Biochemist: How does a binder grip a helical surface where greasy leucines and isoleucines lie among lysines and glutamates? It has to cover the hydrocarbon without stranding the charges. Our target is a response regulatory domain-containing protein from Nitrospirota.

Target sequence: MKILVVDDNKENLKLLNIIVESGGHITILARDGEEAVETAKREIPDLILMDIRMPKMDGIEAAKILKSEQSTAKIPIIALTAYAMIEEEEKLGKEWFDGYLTKPAGVKDILEVIDEITQQKGERYDTTD

Starting 90-residue minibinder: GMSIYLRIRVDDETFEATVSSAEELVKFVKEVIKDFFEDEENLQRALELLDDEETAEKIWEIAQEYYEEGQSPNKVAAAILQELLNELNQ

Predicted starting complex, target first:
């Protein structure tokens, strides 16, 4: 799959890229919400893995924009969230995300949630190498 | 002993090795992180952490656990890098 990974920290972004690629996926990278929106519109990824807390445009704002645009509205978005922020995120942005991962999320946890969400697409699950 | 094959791609470069000790694993990880870290201070801190015996034993334990679970070489390497980043933030 083609997965857009969004995180404002360069090293976190590299680690997430490595983790997602280890599951056999192709990654696209963005470092803030504005870049995520622009990149998603251009690349039309199969799924977005997005950190909620970012400077400038945060992940909730980016998710709202993407879900409001016809070309990107159907792309699943998984939120990466800090453990302490779960209650606030339920109030502010739960309806804009298709899944959640609580930081720190392990390699296996990240890959499992990606697999869970992609099963809803109903195509091409038998071609893993 | 146990030999663990590791393979990881960072920025279009592929690193691979078979390691059979914490010392060999540390040598491999040191090569990988030179391309992984872009901030020189973070790179230097990571290199210093890898010289710490407790850190070396911890990442060797992670490698063994993932290997025993049948995880791919890529996932083993990813888990080790994740642990190193967690240590840097402590």
């Amino acid at each position: 799959m083609k997965i857009l990974v969004v995180d404002d920290n360069k090293e976190n972004l590299k680690l997430l890229n490595i983790i997602v690629e280890s599951g056999g996926h192709i990654t696209i990278l963005a470092r803030d919400g504005e870049e995520a929106v622009e990149t998603a519109k251009r690349e039309i990824p199969d799924l977005i893995l997005m950190d909620i807390r970012m400077p400038k445009m945060d992940g909730i704002e980016a998710a709202k924009i993407l879900k409001s645009e016809q070309s990107t509205a159907k792309i699943p978005i998984i939120a990466l969230t800090a453990y302490a922020m779960i209650e606030e995120e339920e109030k502010l942005g739960k309806e804009w995300f298709d899944g959640y991962l609580t930081k720190p999320a392990g390699v296996k946890d990240i890959l499992e949630v990606i697999d869970e969400i992609t099963q809803q697409k109903g195509e091409r699950y038998d071609t893993t190498d | 002993g146990m030999s663990i094959y590791l393979r990881i791609r960072v920025d279009d470069e592929t690193f691979e090795a078979t390691v059979s000790s914490a010392e060999e694993l540390v040598k491999f990880v040191k090569e990988v992180i030179k391309d992984f870290f872009e901030d020189e201070e973070n790179l230097q801190r990571a290199l210093e952490l890898l010289d710490d015996e407790e850190t070396a034993e911890k990442i060797w334990e992670i490698a063994q656990e993932y290997y025993e679970e049948g995880q791919s070489p890529n996932k083993v390497a990813a888990a080790i890098l994740q642990e190193l980043l967690n240590e840097l933030n402590q």

Structural biologist: The structures and binding outcomes here are all computational estimates, and none has been measured.

Biochemist: Take Q71F/L85A. The binder's loop residue Q71 grazes target K108, and L85, on helix 4, rests against target E11 and L15. True or false: these edits are predicted to cost some binding.

Structural biologist: True, so the starting design remains the current lead. F71 lies against K108, but A85 only brushes L15. Alanine probably leaves that leucine poorly covered, though the edits aren't separated.

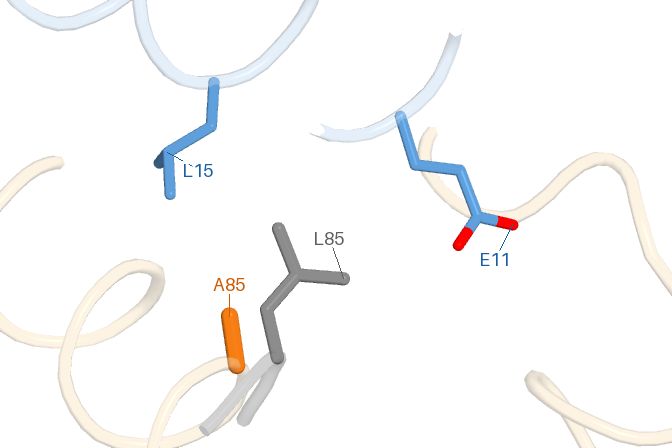
L85A near target E11 and L15, with the old side chain gray, the new one orange and target residues blue. In every panel, a dashed line is a polar contact in that particular model; the discussion ignores those that don't recur across predictions.

Biochemist: In D35S/F36I/F37M, the helix 1 residues D35 and F36 make backbone hydrogen bonds to target K14. F36 also contacts target K14, L15 and I18, and F37 meets target E11. Does the modelled variant hold on as well?

Structural biologist: No, less well. S35 keeps its hydrogen bond, but I36 retains only I18, and M37 hardly reaches E11. The smaller, branched isoleucine probably can't span the patch as a ring does, though any of these edits could contribute.

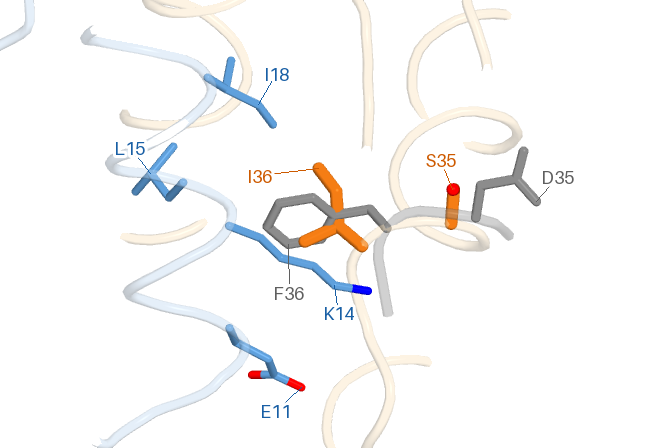
F36I and D35S with target E11, K14, L15 and I18.

Biochemist: D35A/N74F alters that same aspartate and N74, which sits on helix 4 against target S22. True or false: predicted binding changes very little.

Structural biologist: False; it improves, and this becomes the current lead. A35 only grazes K14, F74 stays against S22, and binder L81 now reaches target L15. Tighter nonpolar packing may help, but neither edit can claim the credit.

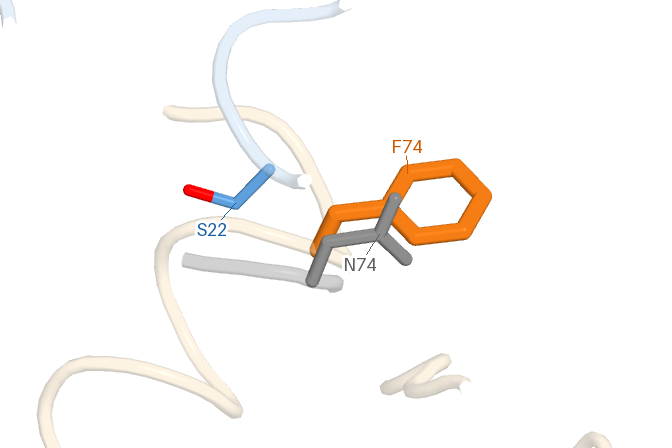
N74F beside target S22.

Biochemist: K75V replaces a helix 4 lysine that touches target S22 and L111. Which is expected to bind more tightly, the variant or the current lead?

Structural biologist: The variant, which takes over. V75 keeps S22 and gives up L111, so added contact isn't the explanation. Perhaps valine spares the cost of confining a flexible, charged side chain beside a hydrophobic surface.

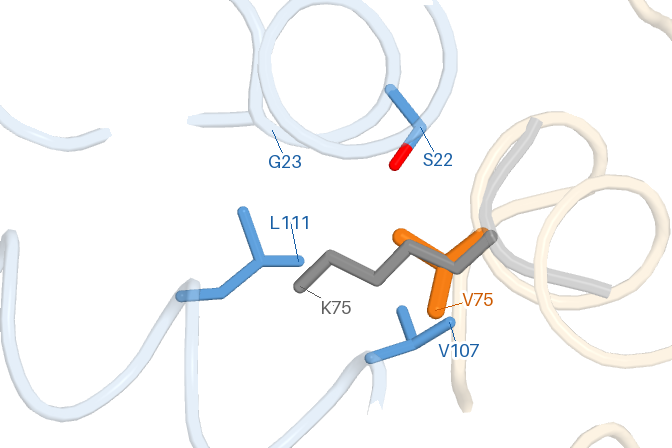
K75V with target S22, V107 and L111.

Biochemist: Now R9K/K27E/L85Y. R9, on strand 1, forms a salt bridge with target E21, K27 has no steady contact, and L85 now rests only on target L15. What happens to predicted binding?

Structural biologist: It likely goes up, and all three edits carry forward. K9 loses the salt bridge and E27 stays clear. Y85 covers target E11, N12 and L15 and hydrogen-bonds to the N12 backbone. Binder V10 also gains target I18, and A35 a backbone hydrogen bond to K14. Tyrosine plausibly suits this spot, offering a ring for the leucine and a hydroxyl for the polar rim, but it isn't tested alone.

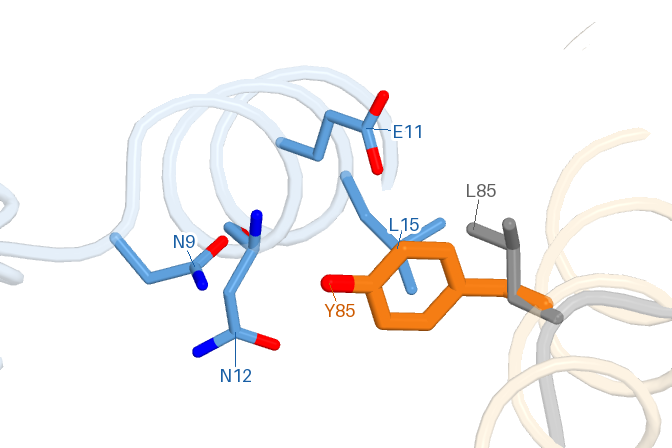
L85Y with target N9, E11, N12 and L15.

Biochemist: In E23G/E48A/Q71Y, neither glutamate has a lasting target contact, and Q71 skims target K108. True or false: the model expects some binding to be lost.

Structural biologist: False; binding is retained, and the current lead stands. G23 and A48 make no contact, while Y71 leans on K108. Binder V75 picks up target L111 as V10 loses target I18, so the changes may cancel.

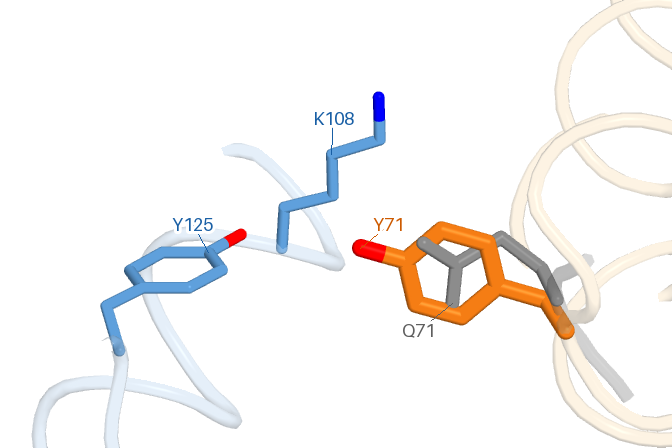
Q71Y with target K108 and Y125.

Biochemist: Q71Y/S72T changes neighbouring loop residues, which lightly touch target K108 and S22 respectively. Is the predicted grip as good as before?

Structural biologist: Yes, about as good, so nothing is adopted. Y71 meets K108, and T72 still only brushes S22. Binder V75 gains L111 and Q82 gains target I19, while V10 loses I18. Contact seems to shift without much net benefit.

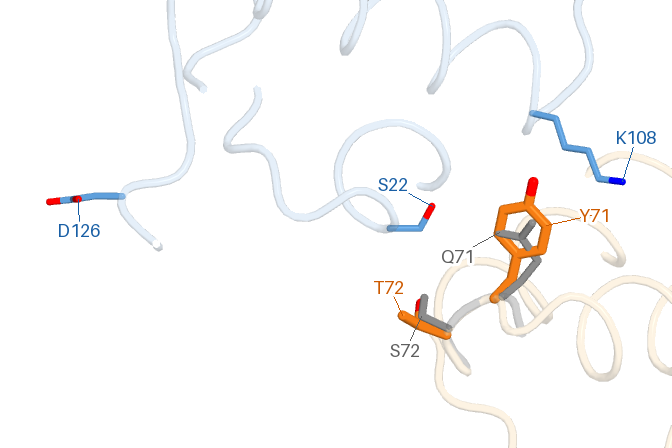
Q71Y/S72T with target S22, K108 and D126.

Biochemist: Take S72T alone, where serine just grazes target S22. True or false: computed binding hardly moves.

Structural biologist: True. Threonine touches S22 just as lightly, so its extra methyl apparently finds little to cover.

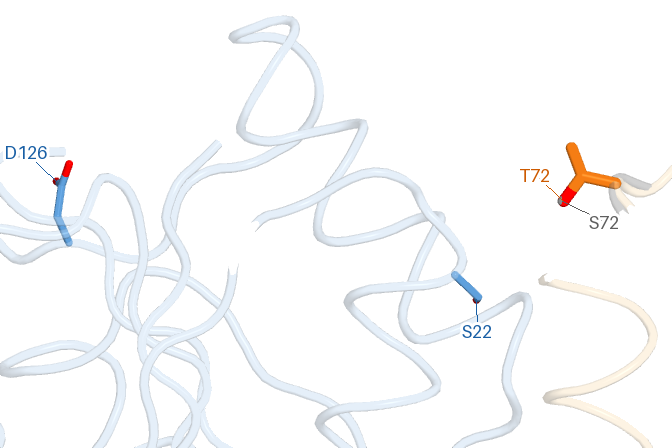
S72T with target S22 and D126.

Biochemist: F74A removes the ring lying against target S22. Which binds more tightly in the prediction, this or the current lead?

Structural biologist: Neither; they look equivalent, and F74 stays. Alanine still contacts S22. That suggests the earlier D35A/N74F gain doesn't depend on the ring, though it could reflect losing the asparagine, the aspartate or both.

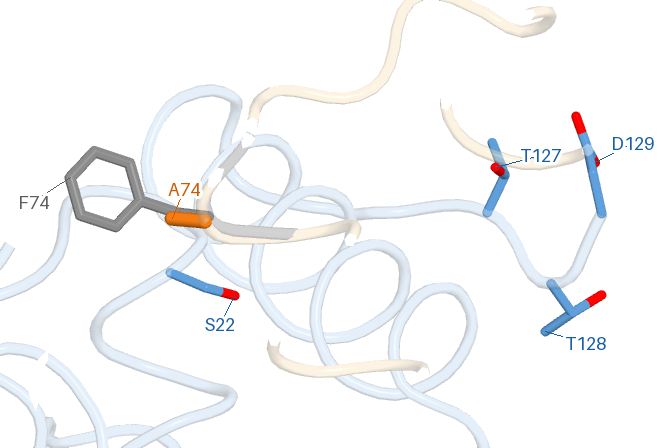
F74A with target S22, T127, T128 and D129.

Biochemist: What does the model expect from Q71Y alone, replacing the glutamine that skims target K108?

Structural biologist: Binding likely stays put. The ring settles against K108, and again binder V75 gains L111 while V10 loses I18. Tyrosine alone evidently produces that trade, with no clear advantage.

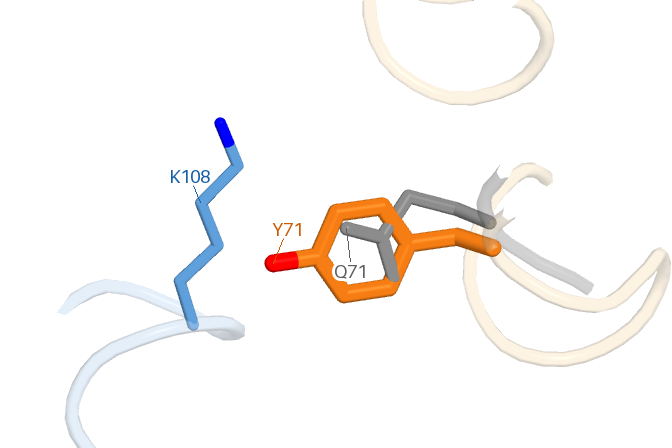
Q71Y beside target K108.

Biochemist: In R45K/S72T, R45 on helix 2 has no stable target contact, and S72 brushes target S22. True or false: predicted binding suffers.

Structural biologist: False; it holds about level. K45 stays clear, T72 remains marginal, and binder Q82 gains target I19. These conservative swaps probably alter too little to matter.

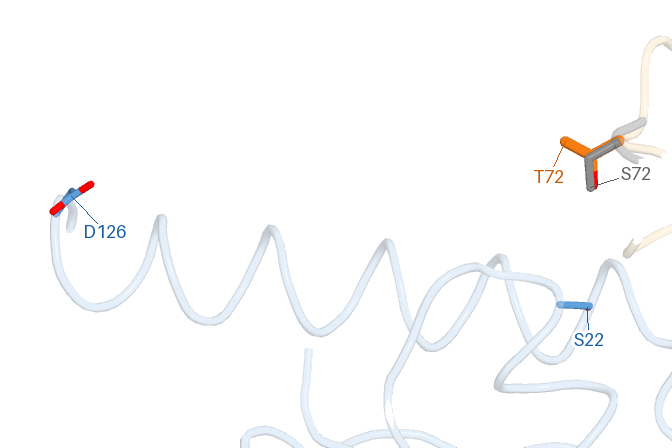
S72T near target S22 and D126.

Biochemist: Consider D39E/E69Q/V75K. Loop residue D39 grazes target E11, E69 on helix 3 forms a salt bridge with target K108, and V75 contacts target S22. Is this variant expected to hold on as well?

Structural biologist: No, it holds on less well and is set aside. Binder E38 and E39 make backbone hydrogen bonds to E11, and K75 regains L111. But Q69 loses the salt bridge, V10 loses I18, and Q82 loses target V107. The result agrees with the earlier preference for valine over lysine, although the missing charge pair may matter too.

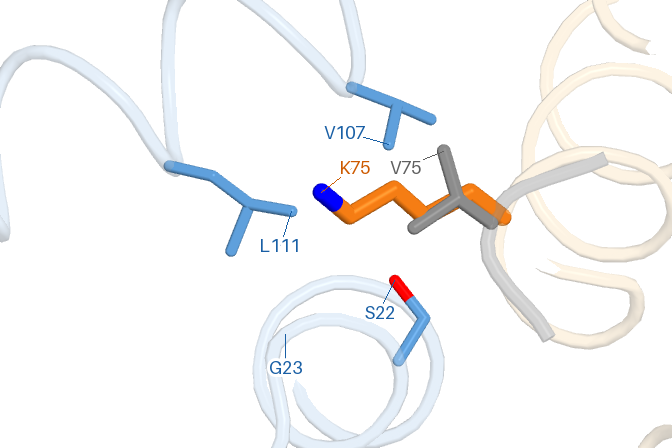
V75K with target S22, V107 and L111.

Biochemist: T14V/S72T pairs a strand 2 threonine that has no steady target contact with the serine skimming target S22. True or false: modelled binding changes very little.

Structural biologist: True. Binder V14 makes no contact and T72 hardly any, so the interface presumably feels little difference.

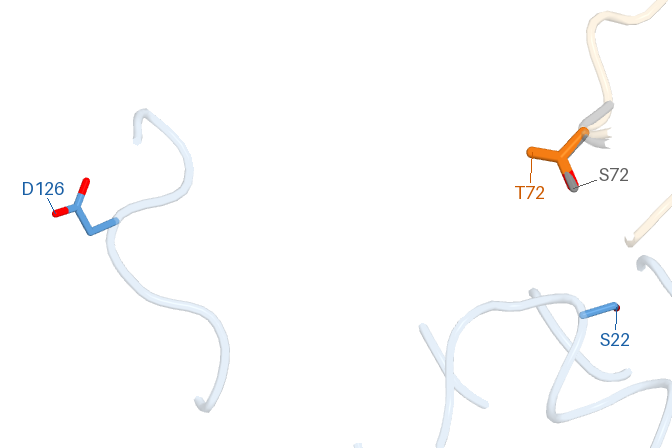
S72T alongside target S22 and D126.

Biochemist: I33A trims a helix 1 residue that doesn't engage the target. Which should bind more tightly by prediction, the variant or the current lead?

Structural biologist: Neither stands out. A33 makes no target contact either, which probably explains the tie. That says little about the binder's own stability.

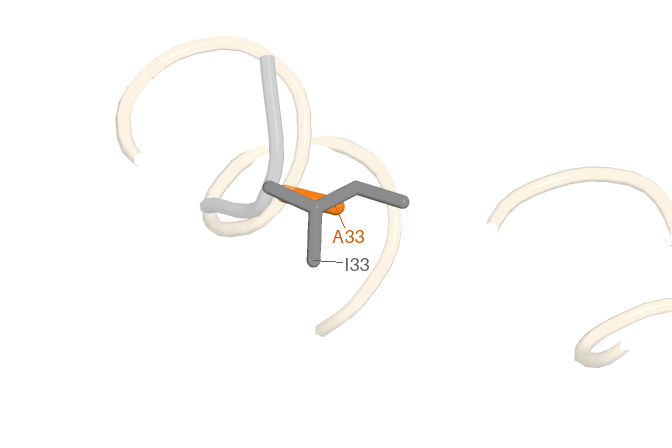
I33A, with no target residue close enough to draw.

Biochemist: In S3R/Q71Y/S72T, S3 has no lasting contact, while Q71 and S72 graze target K108 and S22. What happens to computed binding?

Structural biologist: It likely stays where it is. R3 doesn't engage, T72 brushes S22, and Y71 meets K108, with the familiar exchange of V10's contact for V75's. The arginine seems to add nothing.

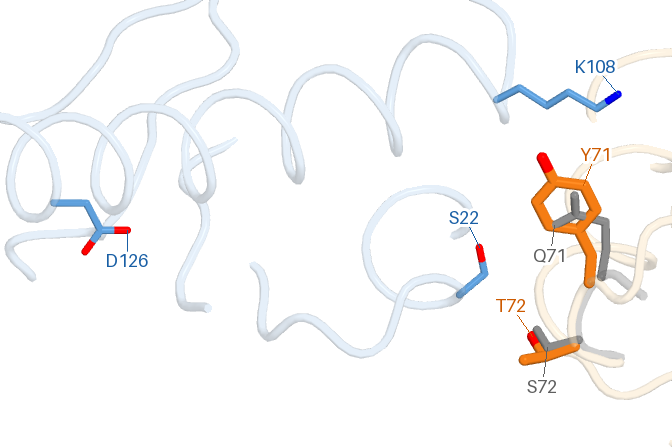
Q71Y/S72T near target S22, K108 and D126.

Biochemist: Now F36W/Q71L/A78V. F36 covers target K14, L15 and I18, Q71 skims target K108, and A78 on helix 4 sits against target I19. True or false: the edits are predicted to cost binding.

Structural biologist: True, and the loss is large, so the current lead stays. No reliable bound arrangement emerges, so contacts can't explain it. Extra bulk at 36 or 78 may crowd a close fit, but no single edit can be blamed.

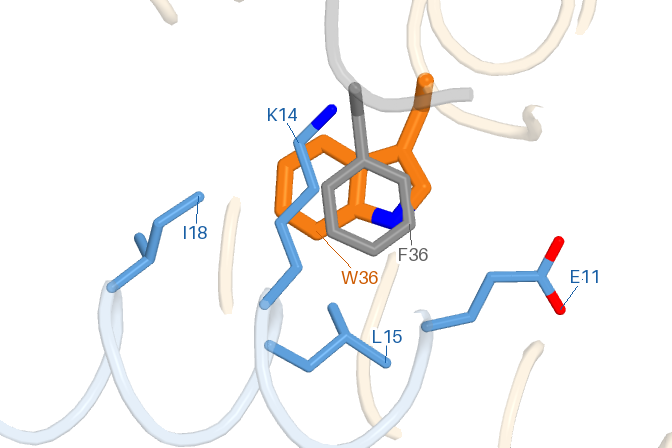
F36W with target E11, K14, L15 and I18.

Biochemist: In D11G/Q71Y/S72T, the binder's loop residue D11 forms a salt bridge with target K14, and the other two lightly touch target K108 and S22. Does the modelled variant hold on as well?

Structural biologist: Yes, just as well, though it isn't adopted. G11 loses contact, Y71 meets K108, and T72 skims S22. Binder E65 gains a salt bridge with K108, V75 reaches L111, and Q82 reaches I19. Either the D11 bridge is dispensable or those gains offset it.

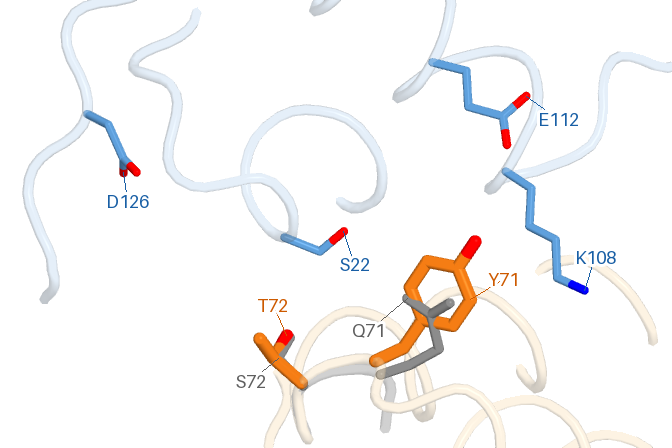
Q71Y/S72T with target S22, K108, E112 and D126.

Biochemist: S21G changes a binder loop serine with no steady target contact. True or false: predicted binding is little changed.

Structural biologist: True. G21 also stays clear. Binder V10 loses I18 without an evident penalty, suggesting that contact is minor.

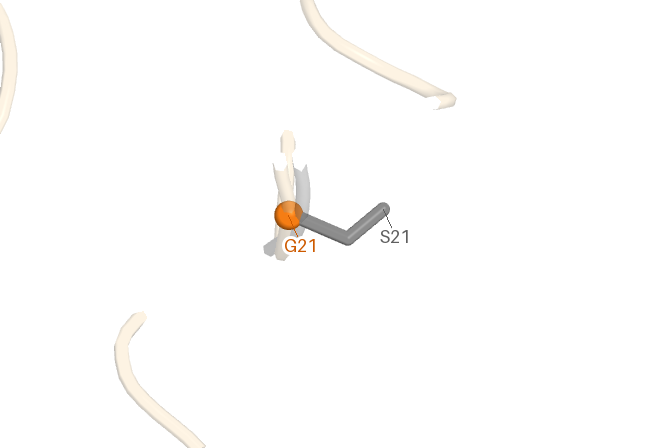
S21G, with no target residue near enough to draw.

Biochemist: Which design comes out best overall?

Structural biologist: The current lead, carrying R9K/K27E/D35A/N74F/K75V/L85Y. It is predicted to bind far better than the starting design, with a confidently modelled interface.

Final sequence: GMSIYLRIKVDDETFEATVSSAEELVEFVKEVIKAFFEDEENLQRALELLDDEETAEKIWEIAQEYYEEGQSPFVVAAAILQELYNELNQ

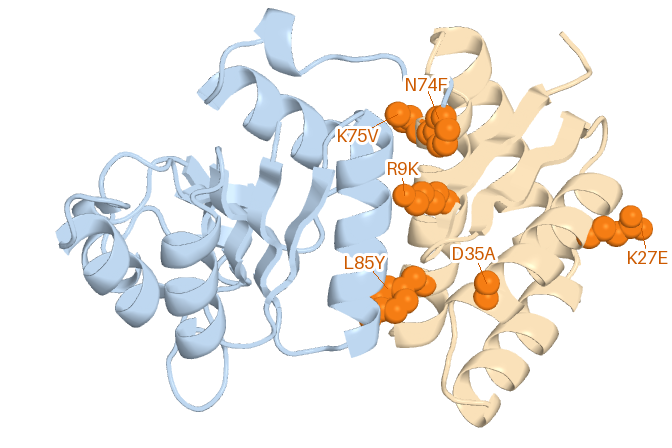
The final complex, with the target pale blue, the binder pale orange and side chains that differ from the start as orange spheres.

Biochemist: So what does this target want from a binder?

Structural biologist: The predictions favor close nonpolar cover over target L15, I18 and I19, supplied by binder I8, F36, A78, L81 and Q82. They favor valine over lysine at binder position 75, the only gain traced to a single edit. The best design has tyrosine at 85, and it and Q82 hydrogen-bond to the target backbone. At the rim, binder E38 pairs with target K10 and K14, and E69 with target K108, though neither is tested alone.

Binder position 74 accepts alanine or phenylalanine, and tyrosine at 71 or threonine at 72 brings no clear gain. The predictions argue against shrinking 85 to alanine, replacing F36, enlarging A78 or neutralizing E69, with the caution that each of those edits comes bundled with others.